The target is a BolA family transcriptional regulator.

Target sequence: MQAEDVKSLLQEKLPGTQVEVEGEGCNFQLNLISDELAGQSPVKRQQQVYAHLNAWIADGSIHAVTMKFFSRAAWAERS

Starting antibody Fv, with heavy (HC) and light (LC) chains each numbered sequentially: VH: QVQLVQSGAEVKKPGASVKVSCKASGYTFTNYDMHWVRQAPGQGLEWMGYIDPKSGSTKYNEKFRGKATMTSDTSASTAYMELSSLRSDDTAVYYCARDMIIKRYLAYWGQGTTVTVSS VL: DIVMTQSPSTLSASVGDRVTITCKASQDDDIVVAWYQQKPGKAPKLLISDTSTLQSGVPSRFSGSGSGTEFTLTISSLQPDDFATYFCQQAYGLTITFGQGTKLEIK

Predicted structure:
């Protein structure tokens, strides 16, 4: 599984969310840029992302995913 | 039924090495990472790291880099953890544990392997 | 790195008591915790995932809550089988950090 595959799927499934992915093998770190998701509780926003990864989880392509959520303003300040 | 069976207790002298095994059954071995956790006598749990059996990649707690080496044999559904240059403060119970998919919750644990390092 | 600090380190209580164990994260970095029970000579047992989700077979007297940097495990009416050591764990990152543990003793 490539980081770009995860990025492409998540951006398609989460319209308006910018996704940056790092990682290799089956373990990935996601940076999710969305004002909507950044405003939600940790459990709720994590679950919305996990919901789109079920097929890859089931076939073993993804083992673990860490997530960091940013508002668009917060992300702009990082760079 | 997920089951993790570890190798038996070891008694070693300082300077030796030990290799602990963890045989997995009841699931597809390459679909999950295998973690190793240390517990020194009377103390808490310390995460040592994991191996991804599908890719062979590892991640170590910095405290154990250079001390521990994690490997796996996918044909035998077995994970290994080798400790080198043993010291008396390496005396502990060492657990293998499998996480749950996606998140690092350790739902399944081996029975533990006691390693005693004495001079 | 996130440090998970439990309090108290030791808790003395009687059967029937309501007890609360607290776990505090050193930073608010989207923390979601797990809780484990460990009895002497045994491997830890996962009780709660995702801060508040009871694992199958765990009695309903156990509950978890919290957000931000502070998380709690509560036992609503303590039973003899509940005297053990409890650990919280950060469960969000690719790495794992445990709290130092809380020993729950009979009073």
């Amino acid at each position: 599984m490539q980081a770009e595959d995860v990025k492409s799927l998540l951006q398609e499934k989460l319209p308006g969310t910018q996704v940056e992915v790092e990682g290799e093998g089956c373990n990935f770190q996601l940076n999710l840029i969305s004002d909507e998701l950044a405003g939600q509780s940790p459990v709720k926003r994590q679950q919305q992302v996990y919901a789109h990864l079920n097929a890859w989880i089931a076939d073993g392509s993804i083992h673990a995913v860490t997530m960091k959520f940013f508002s668009r303003a917060a992300w702009a300040e990082r760079s | 039924q997920v089951q993790l069976v570890q190798s038996g207790a070891e008694v070693k002298k300082p300077g030796a090495s030990v290799k602990v095994s963890c045989k997995a059954s009841g699931y597809t071995f390459t679909n999950y990472d295998m973690h190793w956790v240390r517990q020194a006598p009377g103390q808490g749990l310390e995460w040592m790291g994991y191996i991804d059996p599908k890719s062979g990649s590892t991640k170590y707690n910095e405290k154990f880099r250079g001390k521990a080496t994690m490997t796996s044999d996918t044909s035998a559904s077995t994970a290994y953890m080798e400790l080198s240059s043993l010291r008396s403060d390496d005396t502990a119970v060492y657990y293998c544990a499998r996480d749950m998919i996606i998140k690092r919750y350790l739902a399944y644990w081996g029975q533990g392997t006691t390693v005693t390092v004495s001079s | 790195d996130i440090v998970m600090t439990q309090s108290p380190s030791t808790l003395s209580a009687s059967v029937g008591d309501r007890v609360t164990i607290t776990c505090k994260a050193s930073q608010d970095d989207d923390i979601v915790v797990a809780w484990y029970q460990q009895k002497p000579g045994k491997a830890p047992k996962l009780l709660i995932s995702d801060t508040s989700t009871l694992q199958s077979g765990v009695p309903s007297r156990f509950s978890g809550s919290g957000s931000g940097t502070e998380f709690t495990l509560t036992i609503s009416s303590l039973q003899p089988d509940d005297f053990a050591t409890y650990f919280c764990q950060q469960a969000y990152g690719l790495t794992i950090t445990f709290g130092q543990g809380t020993k729950l003793e009979i009073k």

All structures and outcomes here are computed predictions, not laboratory measurements.

## Step 1: HC D33N

HC D33, in CDR-H1, hydrogen-bonds to target N27 and H63 and rests against the latter. In the mutant, predicted binding is diminished. No reliable pose emerges, so a role for the lost charge in this background is only a possibility.

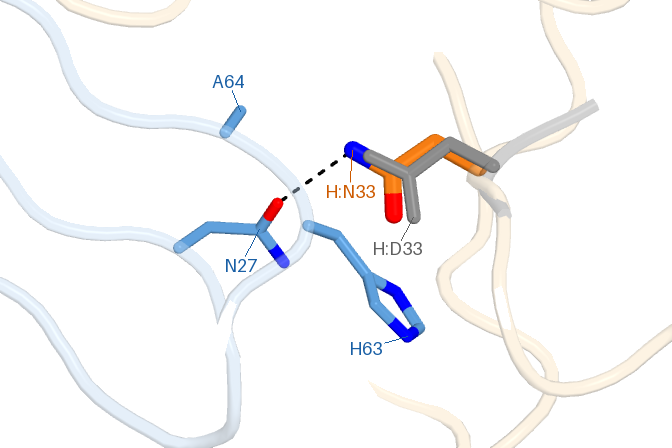
HC D33N near target N27 and H63, with the old side chain gray, the new one orange and target residues blue. These views use one predicted model apiece and draw its polar contacts as dashes; only those that persist from model to model count as bonds in the text.

## Step 2: HC K54E/LC I31L

HC K54 (CDR-H2) lies against target C26, while LC I31 (CDR-L1) has no consistent partner. The pair is predicted to weaken binding. The complex is too uncertain to implicate either swap.

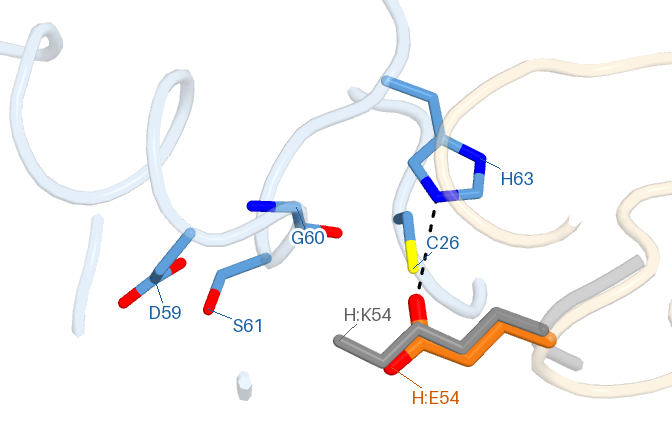
HC K54E near target C26, D59 and G60.

## Step 3: HC I102G

HC I102 (CDR-H3) contacts target Y50 and I57, and its backbone pairs with those of target H63 and V65. With this swap, predicted binding goes up. Glycine keeps the pairing and adds a backbone hydrogen bond to target Y50. LC G93 gains one to target T66, although some packing elsewhere is lost. Removing the side chain may let the loop seat better. This variant becomes the parent sequence.

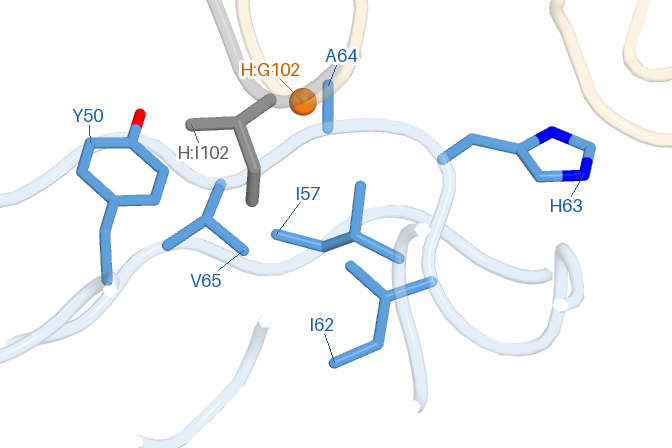
HC I102G among target Y50, I57, H63 and V65.

## Step 4: HC N31K/G102I

HC N31 (CDR-H1) touches target G60 and bonds through its backbone to H63; HC G102 bonds to target Y50, H63 and V65. Modeling suggests that the binder loses much affinity. Lysine bonds to the target A58 backbone, and isoleucine regains its packing. Undoing step 3 probably contributes, but the lysine's share is unresolved.

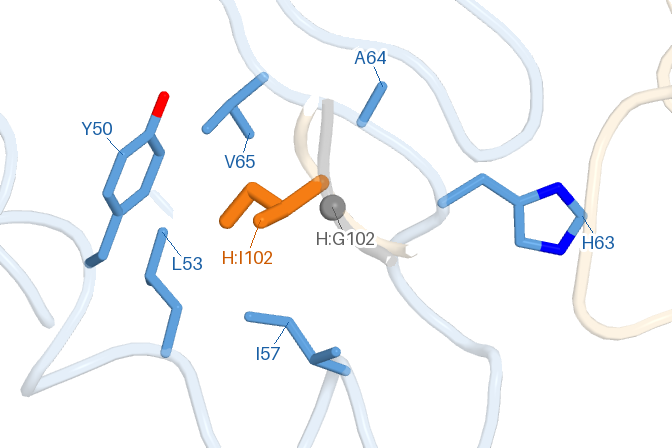
HC G102I among target Y50, I57, A64 and V65.

## Step 5: HC D33S/G102Y

HC D33 bridges target N27 and H63, and HC G102 lies along the backbone of target H63 and V65. In the mutant, predicted binding is greatly diminished. Without a dependable pose, contacts cannot explain the loss.

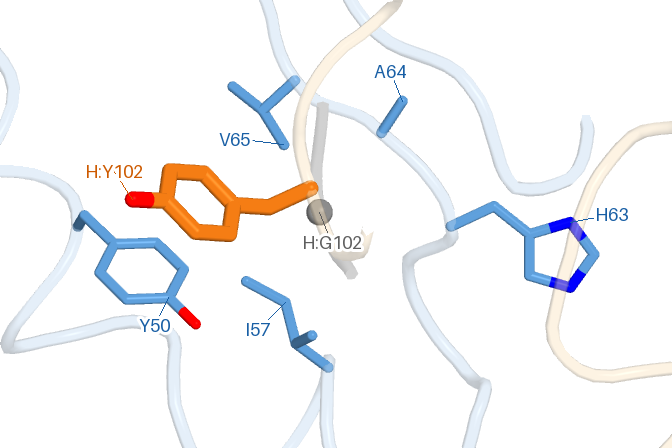
HC G102Y near target Y50, H63 and V65.

## Step 6: HC G102Y

Here only HC G102 changes, a residue held to the target by backbone hydrogen bonds. The swap is predicted to weaken binding sharply. The pose is again uncertain, but tyrosine suffices for a large loss without HC D33S, plausibly by crowding the loop.

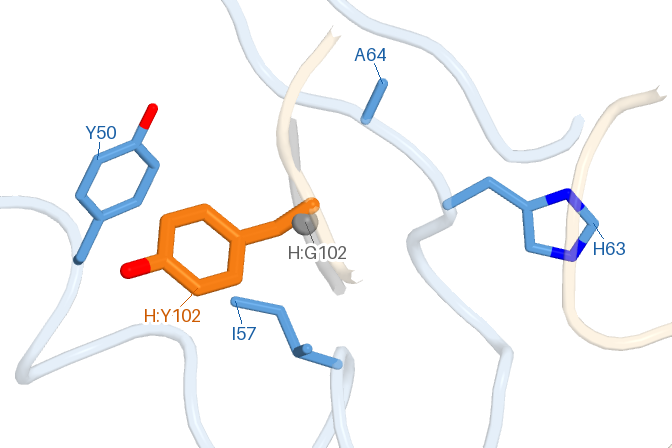
HC G102Y near target Y50, I57 and A64.

## Step 7: HC S57Y

HC S57 (CDR-H2) only grazes target G25. With tyrosine, predicted binding stays about level. The ring lies against target E24 and G25 and hydrogen-bonds to E24, which also gains a salt bridge with HC K59. This patch may be too peripheral to matter, and the swap is not kept.

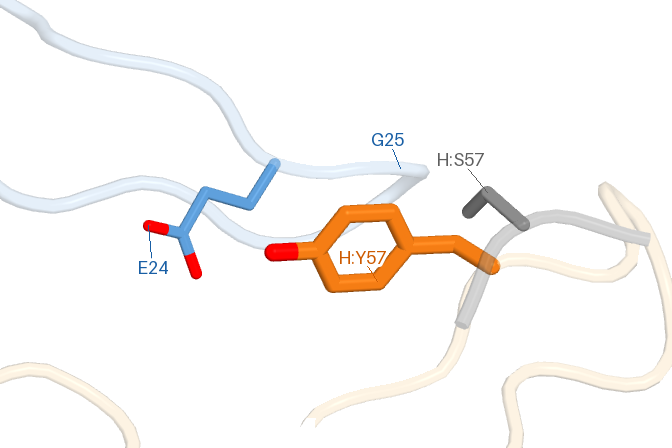
HC S57Y beside target E24 and G25.

## Step 8: HC D52I

HC D52 (CDR-H2) hydrogen-bonds to the backbone of target loop residue C26. Modeling suggests that the binder gains affinity. Isoleucine packs against that cysteine, while at target T66, contact with LC L94 replaces the LC G93 bond. A nonpolar group may suit this spot by avoiding the cost of partly burying a charge. The swap joins the parent sequence.

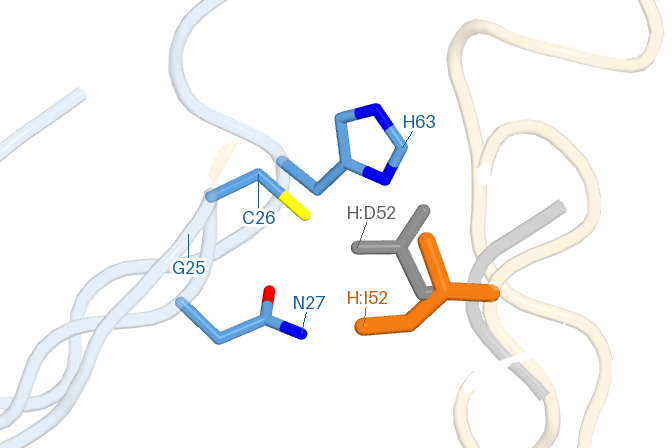
HC D52I beside target C26 and N27.

## Step 9: HC I101P

HC I101 (CDR-H3) leans on target helix residue I57. In the mutant, predicted binding is enhanced. Proline only brushes target I57 and H63, and LC D30 gains contact with target K68. Local packing does not explain the gain; proline may instead hold the loop in a favorable shape. The swap is carried forward.

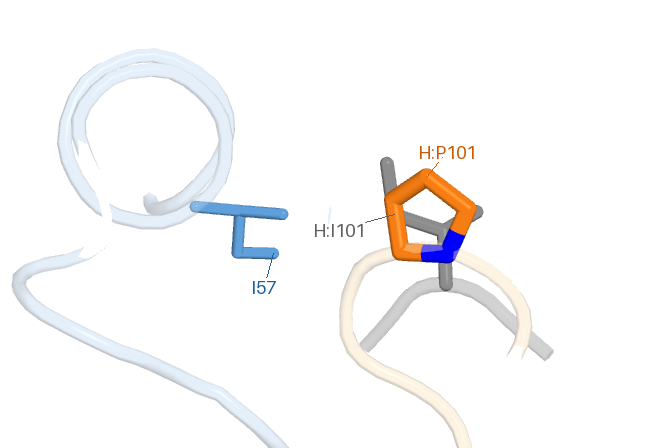
HC I101P beside target I57.

## Step 10: HC R104Y/LC I31L

HC R104 (CDR-H3) hydrogen-bonds to target N27 and touches A64; LC I31 makes no stable contact. The pair is predicted to weaken binding. Tyrosine keeps both of arginine's interactions and leucine skims target P42, so the contacts leave the loss unexplained.

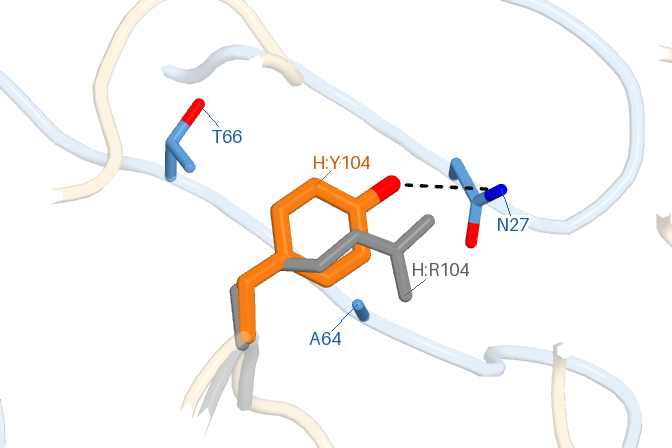
HC R104Y near target N27 and A64.

## Step 11: HC R104L/LC Y92Q

HC R104 engages target N27 and A64, while LC Y92 (CDR-L3) scarcely reaches target K68. With these swaps, predicted binding rises. Leucine stays against target A64, and HC Y50 now hydrogen-bonds to target N27. Glutamine bonds to the target M67 backbone and lies along K68. Both may fit this target strand better, although neither is tested alone. Both enter the parent sequence.

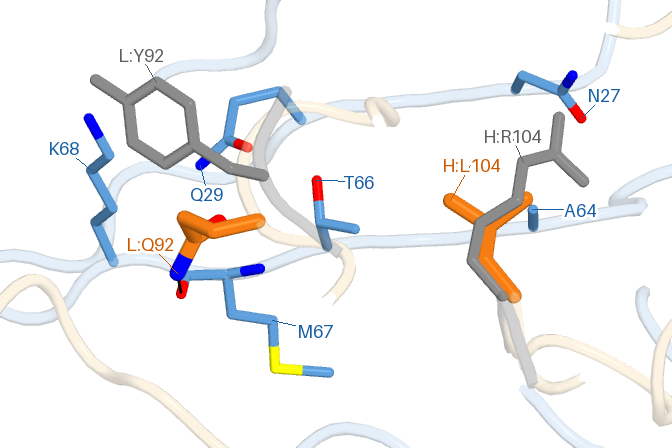
HC R104L/LC Y92Q near target N27, A64, M67 and K68.

## Step 12: HC D33N

HC D33 still hydrogen-bonds to target N27 and H63. Modeling suggests that the binder roughly retains its affinity. Asparagine preserves both bonds, so the charge appears dispensable here, perhaps because the surrounding interface is firmer than in step 1. The parent sequence keeps aspartate.

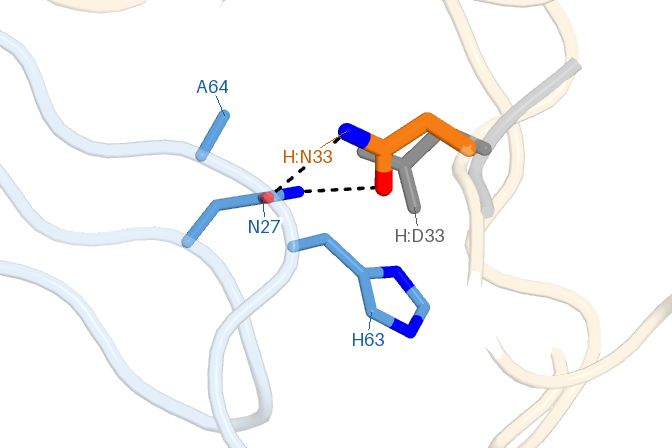
HC D33N near target N27, H63 and A64.

## Step 13: HC G102I/K103M

HC G102 bonds through its backbone to target Y50, H63 and V65, and HC K103 rests on target Y50. In the mutant, predicted binding is diminished. Methionine keeps lysine's contact, while isoleucine adds packing but loses the bond to target Y50. Step 3 points to isoleucine as the likelier cause.

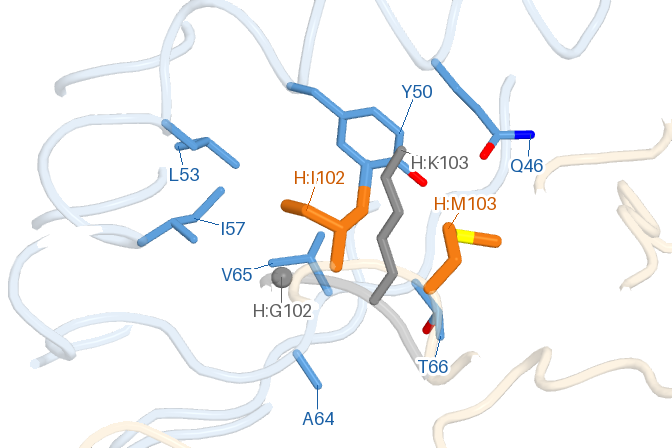
HC G102I/K103M near target Q46, Y50, I57 and V65.

## Step 14: HC G102F

HC G102 meets target Y50, H63 and V65 using only its backbone. The swap is predicted to weaken binding severely. Phenylalanine contacts target Y50, I57 and V65, but the hydrogen bond to target Y50 disappears, as does HC N31's contact with target G60. Added packing apparently cannot offset poorer seating.

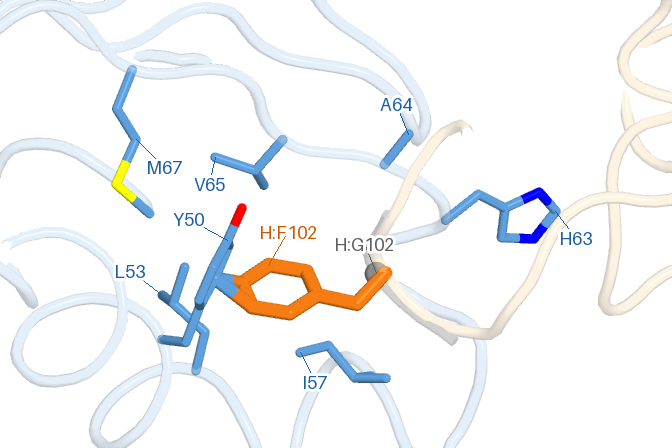
HC G102F among target Y50, I57 and V65.

## Step 15: HC Y50F/LC L94N

HC Y50 (CDR-H2) hydrogen-bonds to target N27. LC L94 (CDR-L3) covers target N27, F28, A64 and T66, and its backbone bonds to the last. With these swaps, predicted binding goes down. Phenylalanine touches target N27 without bonding, and asparagine keeps the backbone bond but packs only against that same residue. Either loss could be responsible.

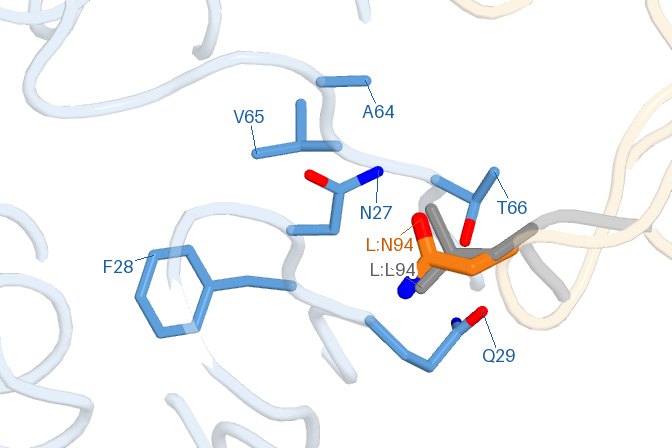
LC L94N near target N27, F28, A64 and T66.

## Step 16: LC L94T

LC L94 spans the target strands carrying F28 and T66. Modeling suggests a large loss of affinity. Threonine retains only the contact with target N27, and LC Q92 loses its bond to target M67. Like asparagine, it seems too small and polar to cover this patch.

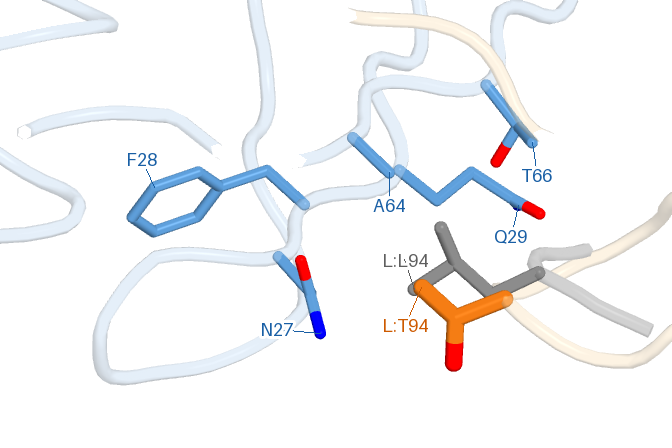
LC L94T near target N27, F28, Q29 and T66.

## Final design and target preferences

The best variant, from step 11, carries HC D52I/I101P/I102G/R104L and LC Y92Q. It is predicted to bind far better than the start, with a confidently modeled interface.

Final sequence: VH: QVQLVQSGAEVKKPGASVKVSCKASGYTFTNYDMHWVRQAPGQGLEWMGYIIPKSGSTKYNEKFRGKATMTSDTSASTAYMELSSLRSDDTAVYYCARDMPGKLYLAYWGQGTTVTVSS VL: DIVMTQSPSTLSASVGDRVTITCKASQDDDIVVAWYQQKPGKAPKLLISDTSTLQSGVPSRFSGSGSGTEFTLTISSLQPDDFATYFCQQAQGLTITFGQGTKLEIK

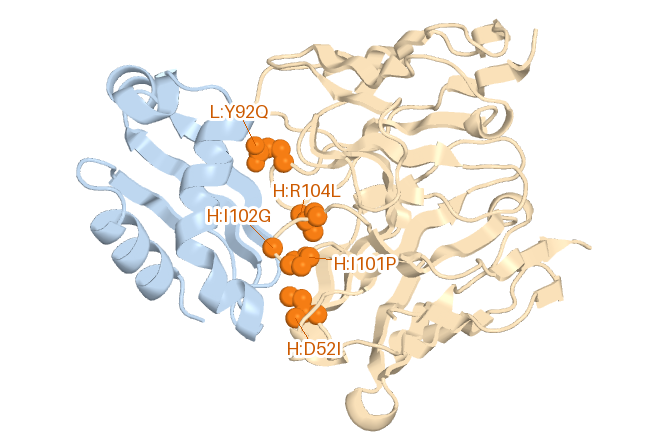
The final complex, with the target pale blue, the binder pale orange and side chains differing from the start as orange spheres.

The predictions favor a CDR-H3 backbone paired with target H63 and V65, with glycine at HC 102 and proline before it. They also favor aliphatic side chains at HC 52, against target C26, and at LC 94, across the target strands. HC L104 and LC Q92 are supported as a pair.

Polar contacts surround this core. HC T30, N31 and D33 hold target H63, HC D33 and Y50 hold target N27, and LC D29 and D30 form salt bridges with target K68 and R45, respectively. Asparagine serves at HC 33 only in the later background, and extra contacts at target E24 bring no predicted benefit. Above all, the predictions argue against bulk at HC 102 and small polar side chains at LC 94.